Engineer: The target is a DUF1811 domain-containing protein.

Target sequence: MNMPKRYSEMTTHELREEIGMLKERAVKAEQLGIVNEFDVLMRKIAMAHAYMTDMSKFQIGETYELVEEPGVFFTITYFNGVFAWGHKQSDSEEMGIPISLLKKK

Starting minibinder sequence: SLNKEEMREEIERIFKEEEGADNLTLIMAVVEAYAKLKQNGETDVTKEELIELVISALNSKPDLPLTEPEEEKAIATLKYLLKIVQ

Backbone model:
Amino acid sequence: MNMPKRYSEMTTHELREEIGMLKERAVKAEQLGIVNEFDVLMRKIAMAHAYMTDMSKFQIGETYELVEEPGVFFTITYFNGVFAWGHKQSDSEEMGIPISLLKKK
Amino acid sequence: SLNKEEMREEIERIFKEEEGADNLTLIMAVVEAYAKLKQNGETDVTKEELIELVISALNSKPDLPLTEPEEEKAIATLKYLLKIVQ
């Protein structure tokens, strides 16, 4: 099988194809009750989405809602690749999350 | 049940199978294998131990060692992908 392209080298079309394949695998894992595999695949999908997310829509110092935790907010302190680093509103500990998991209020 | 040394050997095997892949692809392959082992009760290696092993393996490749931003990104990726693995 050919070596898969790096996500950073994929077009939006290629990333959508990758996401489609990950979703098919996730459906199978869910049907078979393989919970850990399902959860990892869903997070790989979020990673793939981060590579086609427009980073310029997000600003350092601004606060965004977490897609996976409605009502929880996250303030960006810096970027590293497709990760936004920052902290949750109620938490002083810094953490990195994929930019695909941030949305405007 | 795979212990820490057996897991390191498995990581090295995965890295050889994925020769030429970038760090993200290597991390994803290892995490998927670990998730299956953990689901089946086939390893006692913790998530924290797995992160240590993967970072060590990435730094042991014949390429240059990870820069500080690369290591930070690798750790963030591992923590994110492993967050709800039990």

Analyst: Every structure and outcome here is a computed prediction, with nothing measured in a lab.

Engineer: What does phenylalanine in place of the binder's Glu19 do?

Analyst: Glu19 sits in a loop with no lasting target contact. Predicted binding is reduced, and the binder cannot be placed reliably, so contacts offer no explanation. The starting design remains the template.

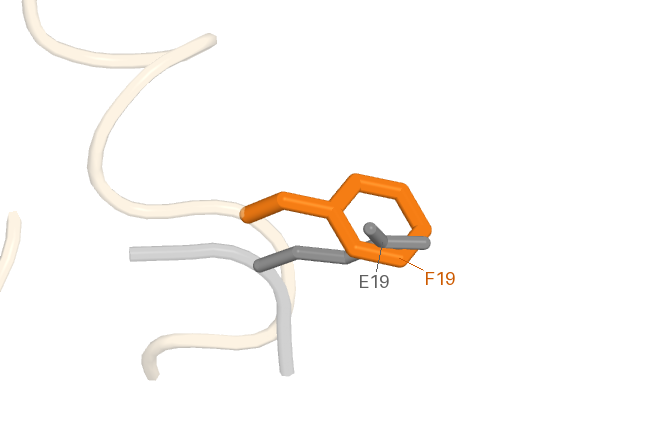
Phenylalanine (orange) in place of Glu19 (gray), with no target residues, otherwise blue, near enough to draw. Each close-up shows one of several predicted models, with close polar atoms joined by dashes; the description keeps to bonds found in a majority of the models.

Engineer: And histidine in place of Glu18?

Analyst: This helix 1 glutamate also lacks a steady partner on the target. Predicted binding is unchanged, and the template stays. Histidine finds no partner either, which probably explains the tolerance.

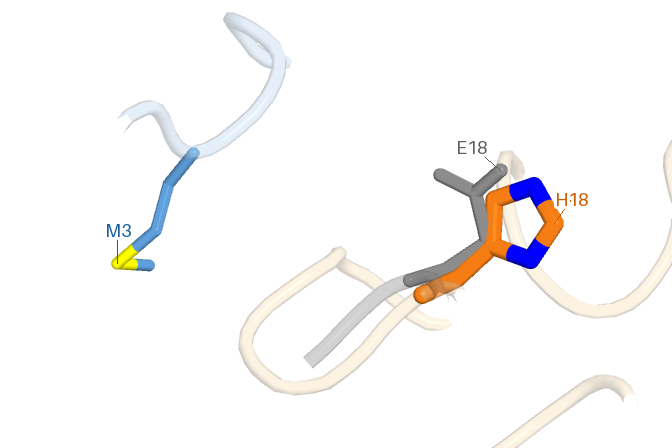
Histidine in place of Glu18, with target Met3.

Engineer: What about aspartate in place of Glu72?

Analyst: From helix 4, Glu72 hydrogen-bonds to the target's Tyr78 and Asn80 and lies against its Tyr78 and Trp85. The design comes out behind in the prediction, with no dependable bound arrangement. Aspartate keeps the charge but is one carbon shorter, so it may not reach those partners.

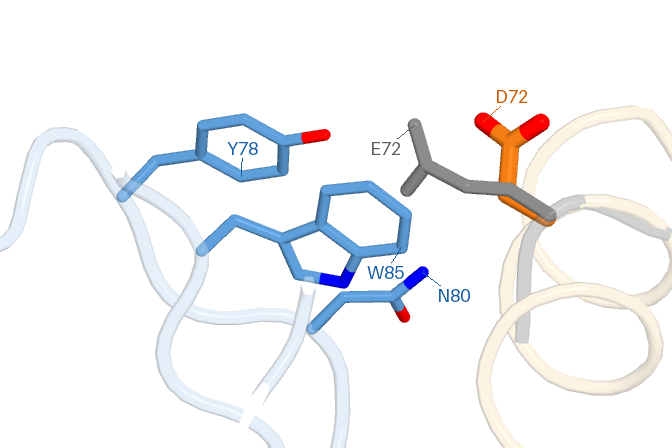
Aspartate in place of Glu72, with target Tyr78, Asn80 and Trp85.

Engineer: How does leucine in place of Met28 fare?

Analyst: Met28, in helix 2, rests against the target's Tyr7 and Lys44. The mutation is predicted to diminish binding and leaves the docking uncertain. Both residues are hydrophobic, but this spot may need methionine's flexible, unbranched shape.

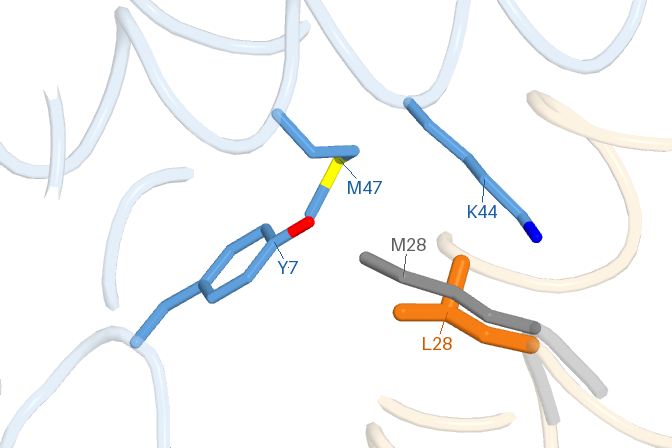
Leucine in place of Met28, with target Tyr7, Lys44 and Met47.

Engineer: And lysine in place of Ala21?

Analyst: Ala21 is a loop residue without consistent target contacts. Predicted binding is reduced. No trustworthy complex emerges, so the cause is unclear.

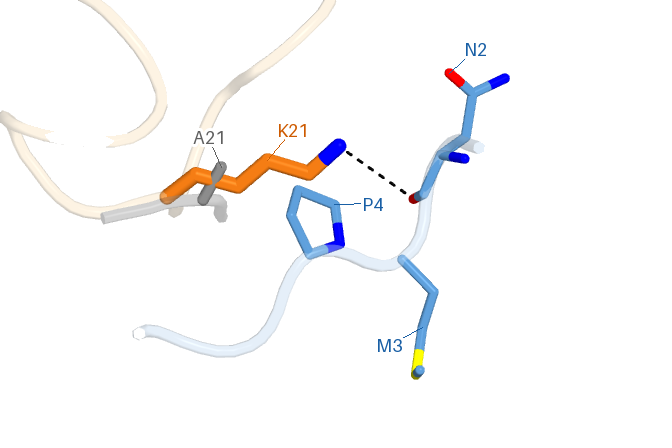
Lysine in place of Ala21, with target Asn2, Met3 and Pro4.

Engineer: What happens with asparagine in place of Lys73?

Analyst: Lys73, in helix 4, leans on the target's Phe83. Predicted binding is greatly improved, and this design becomes the template. Asn73 touches and hydrogen-bonds to target Asn80, suggesting that a short amide suits this polar spot better than a long, charged chain. The binder's Glu72 also gains a hydrogen bond to target Trp85, while binder Lys36 and Tyr80 settle against target Glu37 and Glu68, respectively.

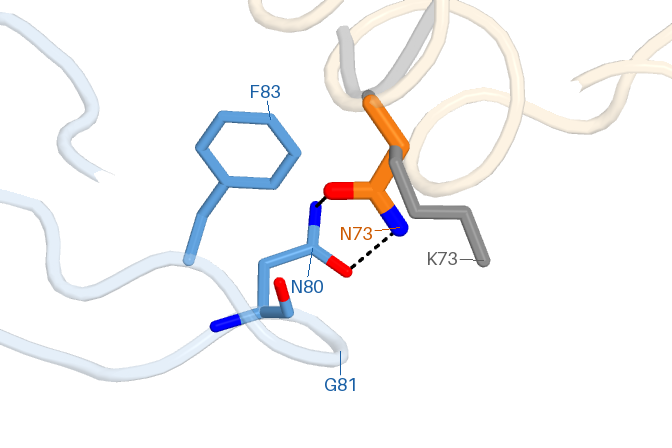
Asparagine in place of Lys73, with target Asn80, Gly81 and Phe83.

Engineer: What about tryptophan in place of Met28?

Analyst: This replaces the methionine lying against target Tyr7 and Lys44, and it comes out far behind in the prediction. Tryptophan meets target Val40 and Lys44 but leaves Tyr7. Among other losses along helix 2, the binder's Glu32 gives up its salt bridge to target Lys44. The bulky ring probably disturbs a fit that slender methionine allows.

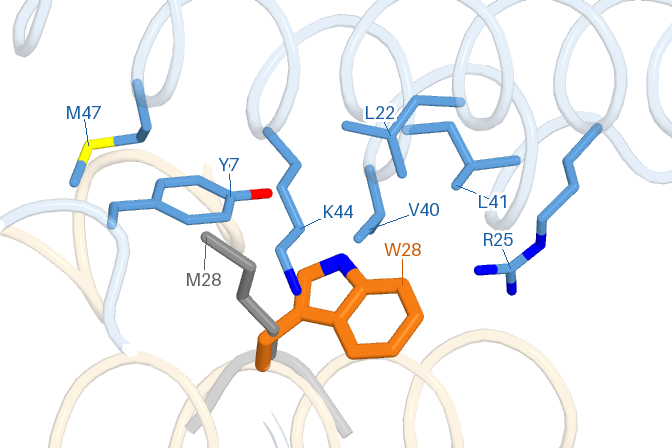
Tryptophan in place of Met28, with target residues including Tyr7, Val40 and Lys44.

Engineer: And phenylalanine in place of Tyr80?

Analyst: Tyr80, in helix 4, nestles among the target's Arg43, Ala46, Met47, Pro98 and Leu101. It also touches and hydrogen-bonds to target Glu68, while its backbone bonds to Arg43. The mutation is predicted to boost binding greatly and joins the template. Phe80 keeps all these partners except Glu68. The largely hydrophobic pocket seems to prefer a plain ring, perhaps because burying a hydroxyl costs more than its hydrogen bond repays. Binder Asn73 loses its earlier hydrogen bond to target Asn80, so that particular bond appears dispensable.

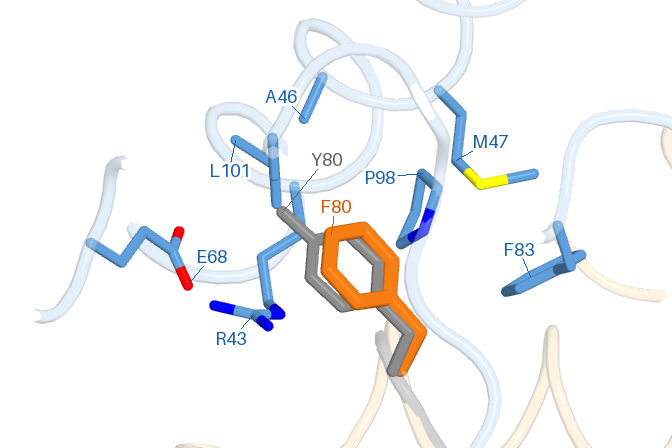
Phenylalanine in place of Tyr80, with target residues including Met47, Glu68, Pro98 and Leu101.

Engineer: What does proline in place of Ile84 do?

Analyst: Ile84, in the binder's tail, touches target Asp39. Predicted binding is unchanged, so isoleucine stays. Pro84 makes a backbone hydrogen bond to target Arg43 while binder Phe80 loses its own, and the tail lets go of target Asn36. Gains and losses seem to cancel.

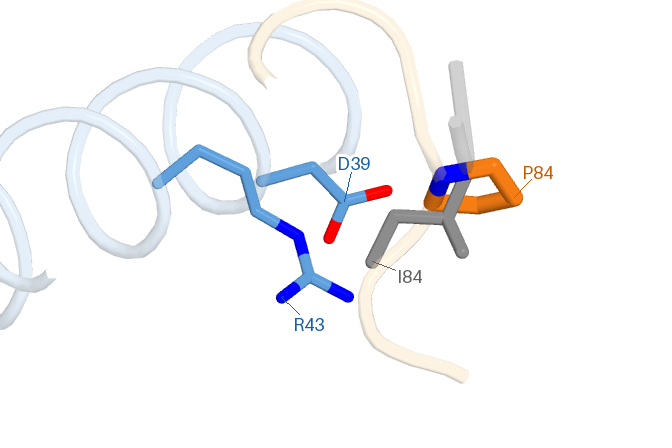
Proline in place of Ile84, with target Asp39 and Arg43.

Engineer: How about asparagine in place of Gln39?

Analyst: Gln39, in helix 2, contacts target Ile34 and Asn36 and hydrogen-bonds to the target backbone at Val35 and Asn36. The design comes out level in the prediction and is not kept. Asparagine preserves all those contacts, so either amide apparently reaches.

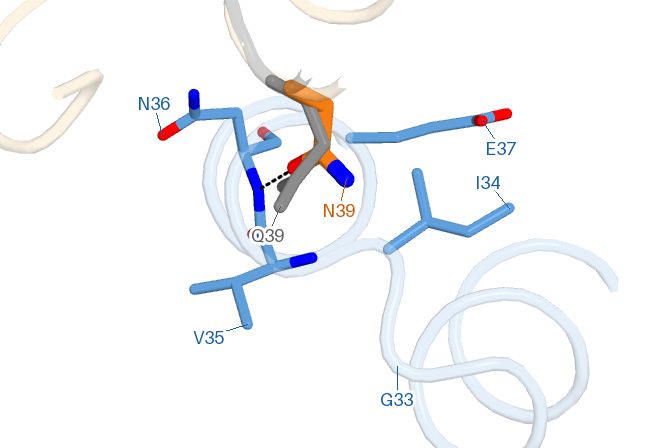
Asparagine in place of Gln39, with target residues including Ile34, Val35 and Asn36.

Engineer: And glutamate in place of Asp22?

Analyst: This loop aspartate lies against target Arg6. Predicted binding is sharply reduced. Glutamate keeps that contact and adds a hydrogen bond to the backbone of target Tyr7, though binder Glu32 loses its packing against target Lys44. These changes do not readily explain so large a drop.

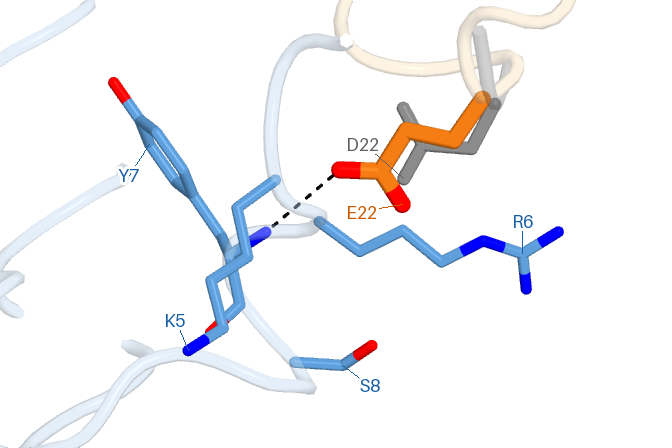
Glutamate in place of Asp22, with target Lys5, Arg6, Tyr7 and Ser8.

Engineer: What comes of isoleucine in place of Leu81?

Analyst: Leu81, in helix 4, presses against target Arg43 and Lys44. The design falls far behind in the prediction. Isoleucine keeps Arg43 but trades Lys44 for target Val40, and nearby contacts rearrange. Branching next to the backbone may spoil the fit that leucine makes with the hydrocarbon stems of the two basic residues.

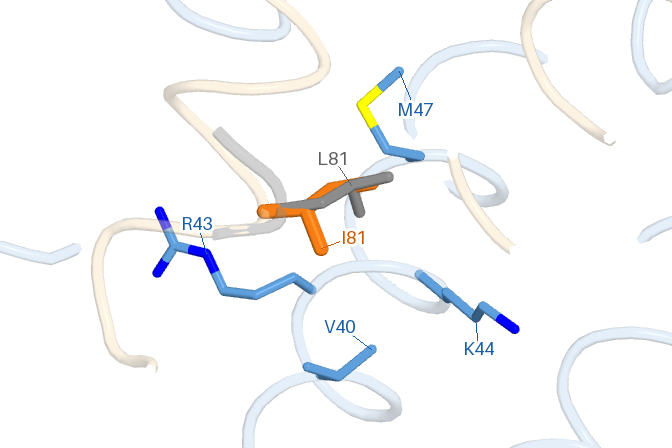
Isoleucine in place of Leu81, with target Val40, Arg43, Lys44 and Met47.

Engineer: And asparagine in place of the binder's Phe80?

Analyst: Phe80 fills the target pocket lined by Arg43, Ala46, Met47, Pro98 and Leu101. The mutation is predicted to diminish binding severely, and no reliable docking remains. A small polar amide probably cannot replace the ring's broad hydrophobic surface.

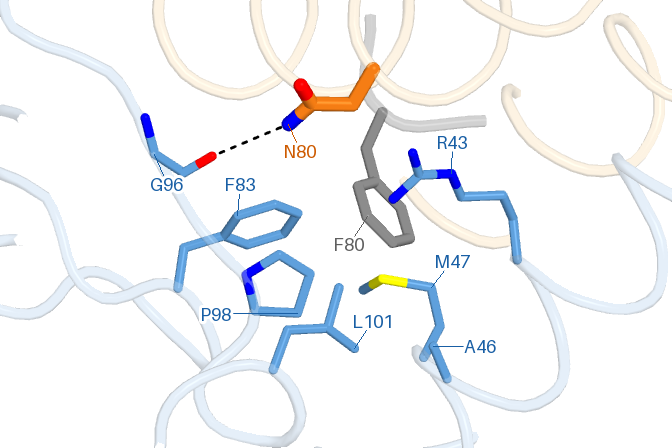
Asparagine in place of Phe80, with target residues including Ala46, Met47, Pro98 and Leu101.

Engineer: What about isoleucine in place of Lys83?

Analyst: Lys83, in helix 4, touches target Arg43 despite their shared positive charge. Predicted binding is reduced. Isoleucine keeps the contact and removes the repulsion, so the contacts do not account for the result. The position may simply prefer a flexible, polar side chain.

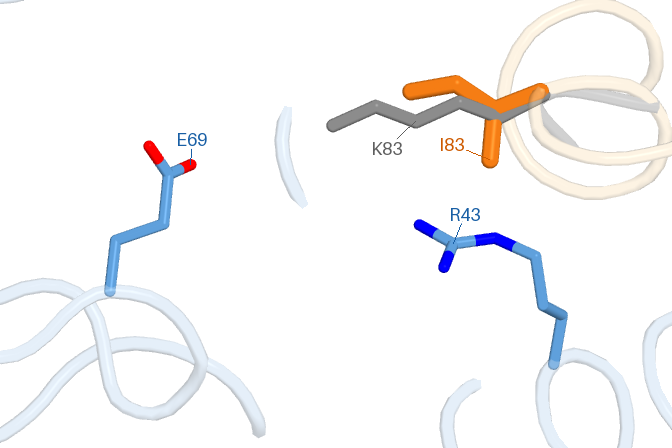
Isoleucine in place of Lys83, with target Arg43 and Glu69.

Engineer: How does glutamate in place of Leu81 fare?

Analyst: The leucine sits against target Arg43 and Lys44. Predicted binding is greatly reduced, with no convincing placement of the binder. Although both neighbours are positive, they seem to offer this position their nonpolar stems, where a charge would be costly to bury.

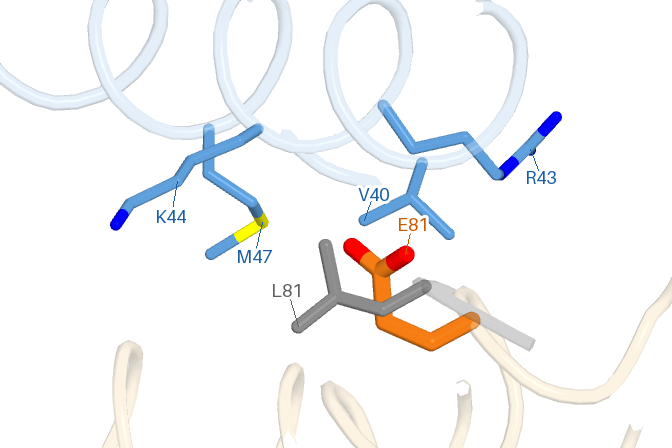
Glutamate in place of Leu81, with target Val40, Arg43, Lys44 and Met47.

Engineer: And lysine in place of Ile84?

Analyst: That tail isoleucine rests on target Asp39. The design comes out ahead in the prediction and becomes the template. Lys84 still touches Asp39 and lies near the target's positive Arg43. Elsewhere, binder Gly20 gains a backbone hydrogen bond to target Arg6, but that also appears with proline, without a net benefit. Lysine may suit the acidic neighbour, although no salt bridge is predicted.

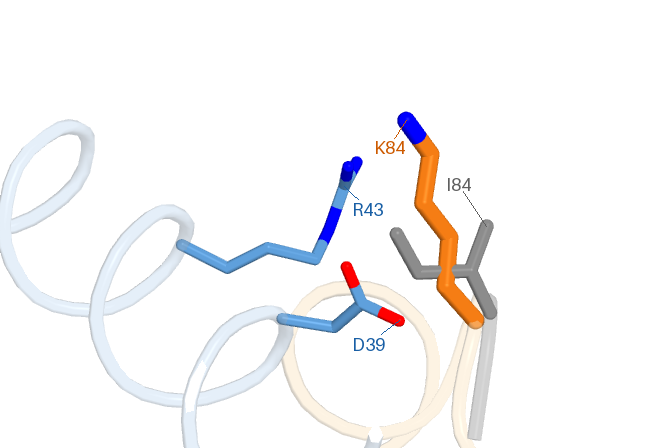
Lysine in place of Ile84, with target Asp39 and Arg43.

Engineer: What does glutamate in place of Lys83 do?

Analyst: Lys83 still lies against the like-charged target Arg43. Predicted binding is unchanged, and lysine stays. Glutamate forms a salt bridge with Arg43, perhaps offset by the cost of shedding water. Taken with the isoleucine result, polarity seems to matter more here than the sign of the charge.

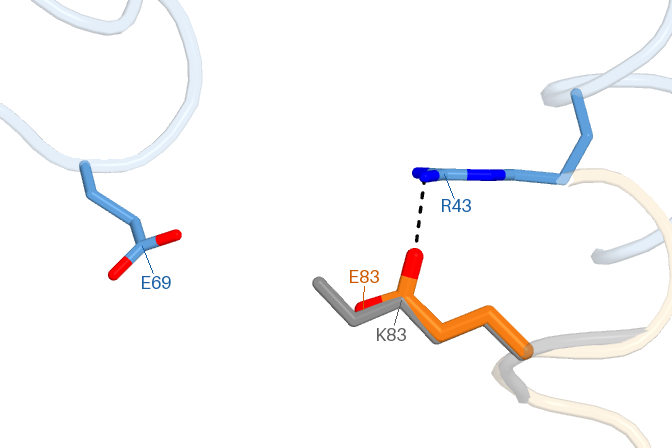
Glutamate in place of Lys83, with target Arg43 and Glu69.

Engineer: How about tryptophan in place of Glu32?

Analyst: Glu32, in helix 2, forms salt bridges with target Arg25 and Lys44. The mutation is predicted to diminish binding steeply, leaving the bound arrangement unresolved. A large neutral ring cannot make those bridges and may also crowd the site.

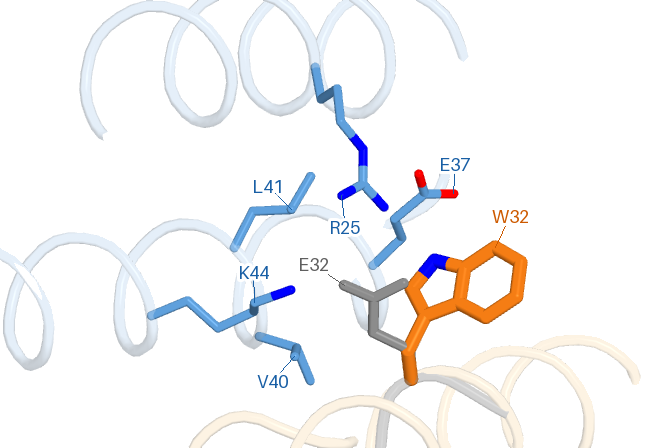
Tryptophan in place of Glu32, overlaid on the template's pose, with target residues including Arg25 and Lys44.

Engineer: And valine in place of Leu24?

Analyst: Leu24, in helix 2, lies against target Tyr7 and Tyr51. Predicted binding is unchanged, so leucine is retained. Valine only grazes Tyr51, but binder Met28 picks up target Met47, which may compensate.

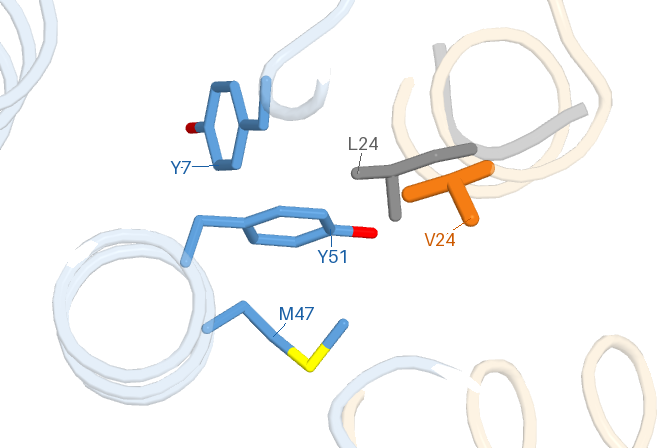
Valine in place of Leu24, with target Tyr7, Met47 and Tyr51.

Engineer: Which design is best overall?

Analyst: The one carrying Asn73, Phe80 and Lys84 comes out far ahead of the start in the prediction, with a confidently modelled interface.

Its sequence is: SLNKEEMREEIERIFKEEEGADNLTLIMAVVEAYAKLKQNGETDVTKEELIELVISALNSKPDLPLTEPEEENAIATLKFLLKKVQ

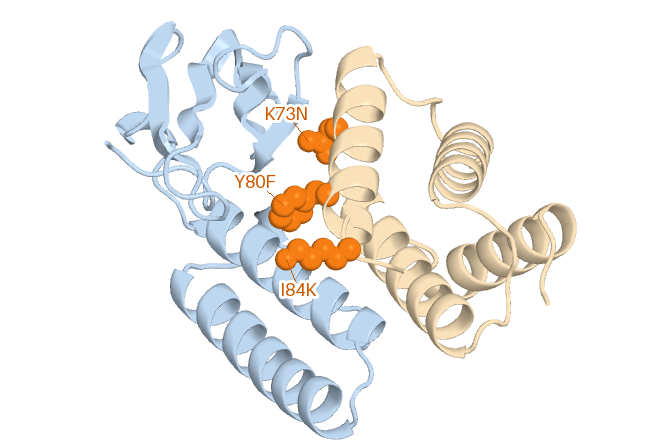
The final complex, with the target pale blue, the binder pale orange and side chains that differ from the start as orange spheres.

Engineer: So what does this target want from a binder?

Analyst: The predictions favor an interface carried by helices 2 and 4. On helix 4, they favor phenylalanine at 80 for the hydrophobic pocket, leucine at 81 against target Arg43 and Lys44, and a full-length glutamate at 72 for hydrogen bonds. A short amide suits 73, which in the final complex bonds to the backbone of target Asn80.

On helix 2, they favor flexible methionine at 28, glutamate at 32 to pair with target Arg25 and Lys44, and either amide at 39. In the binder's loops, aspartate at 22 and lysine at 84 fare best among the residues tried. Binder position 83 accepts either charge, and 24 tolerates valine.

The predictions argue against bulky rings at binder positions 19, 28 and 32, lysine at 21, polar groups at 80 or 81, and isoleucine at 83. Even conservative swaps at 22, 28, 72 and 81 reduce predicted binding, so preserve length and branching there as well as charge or hydrophobicity.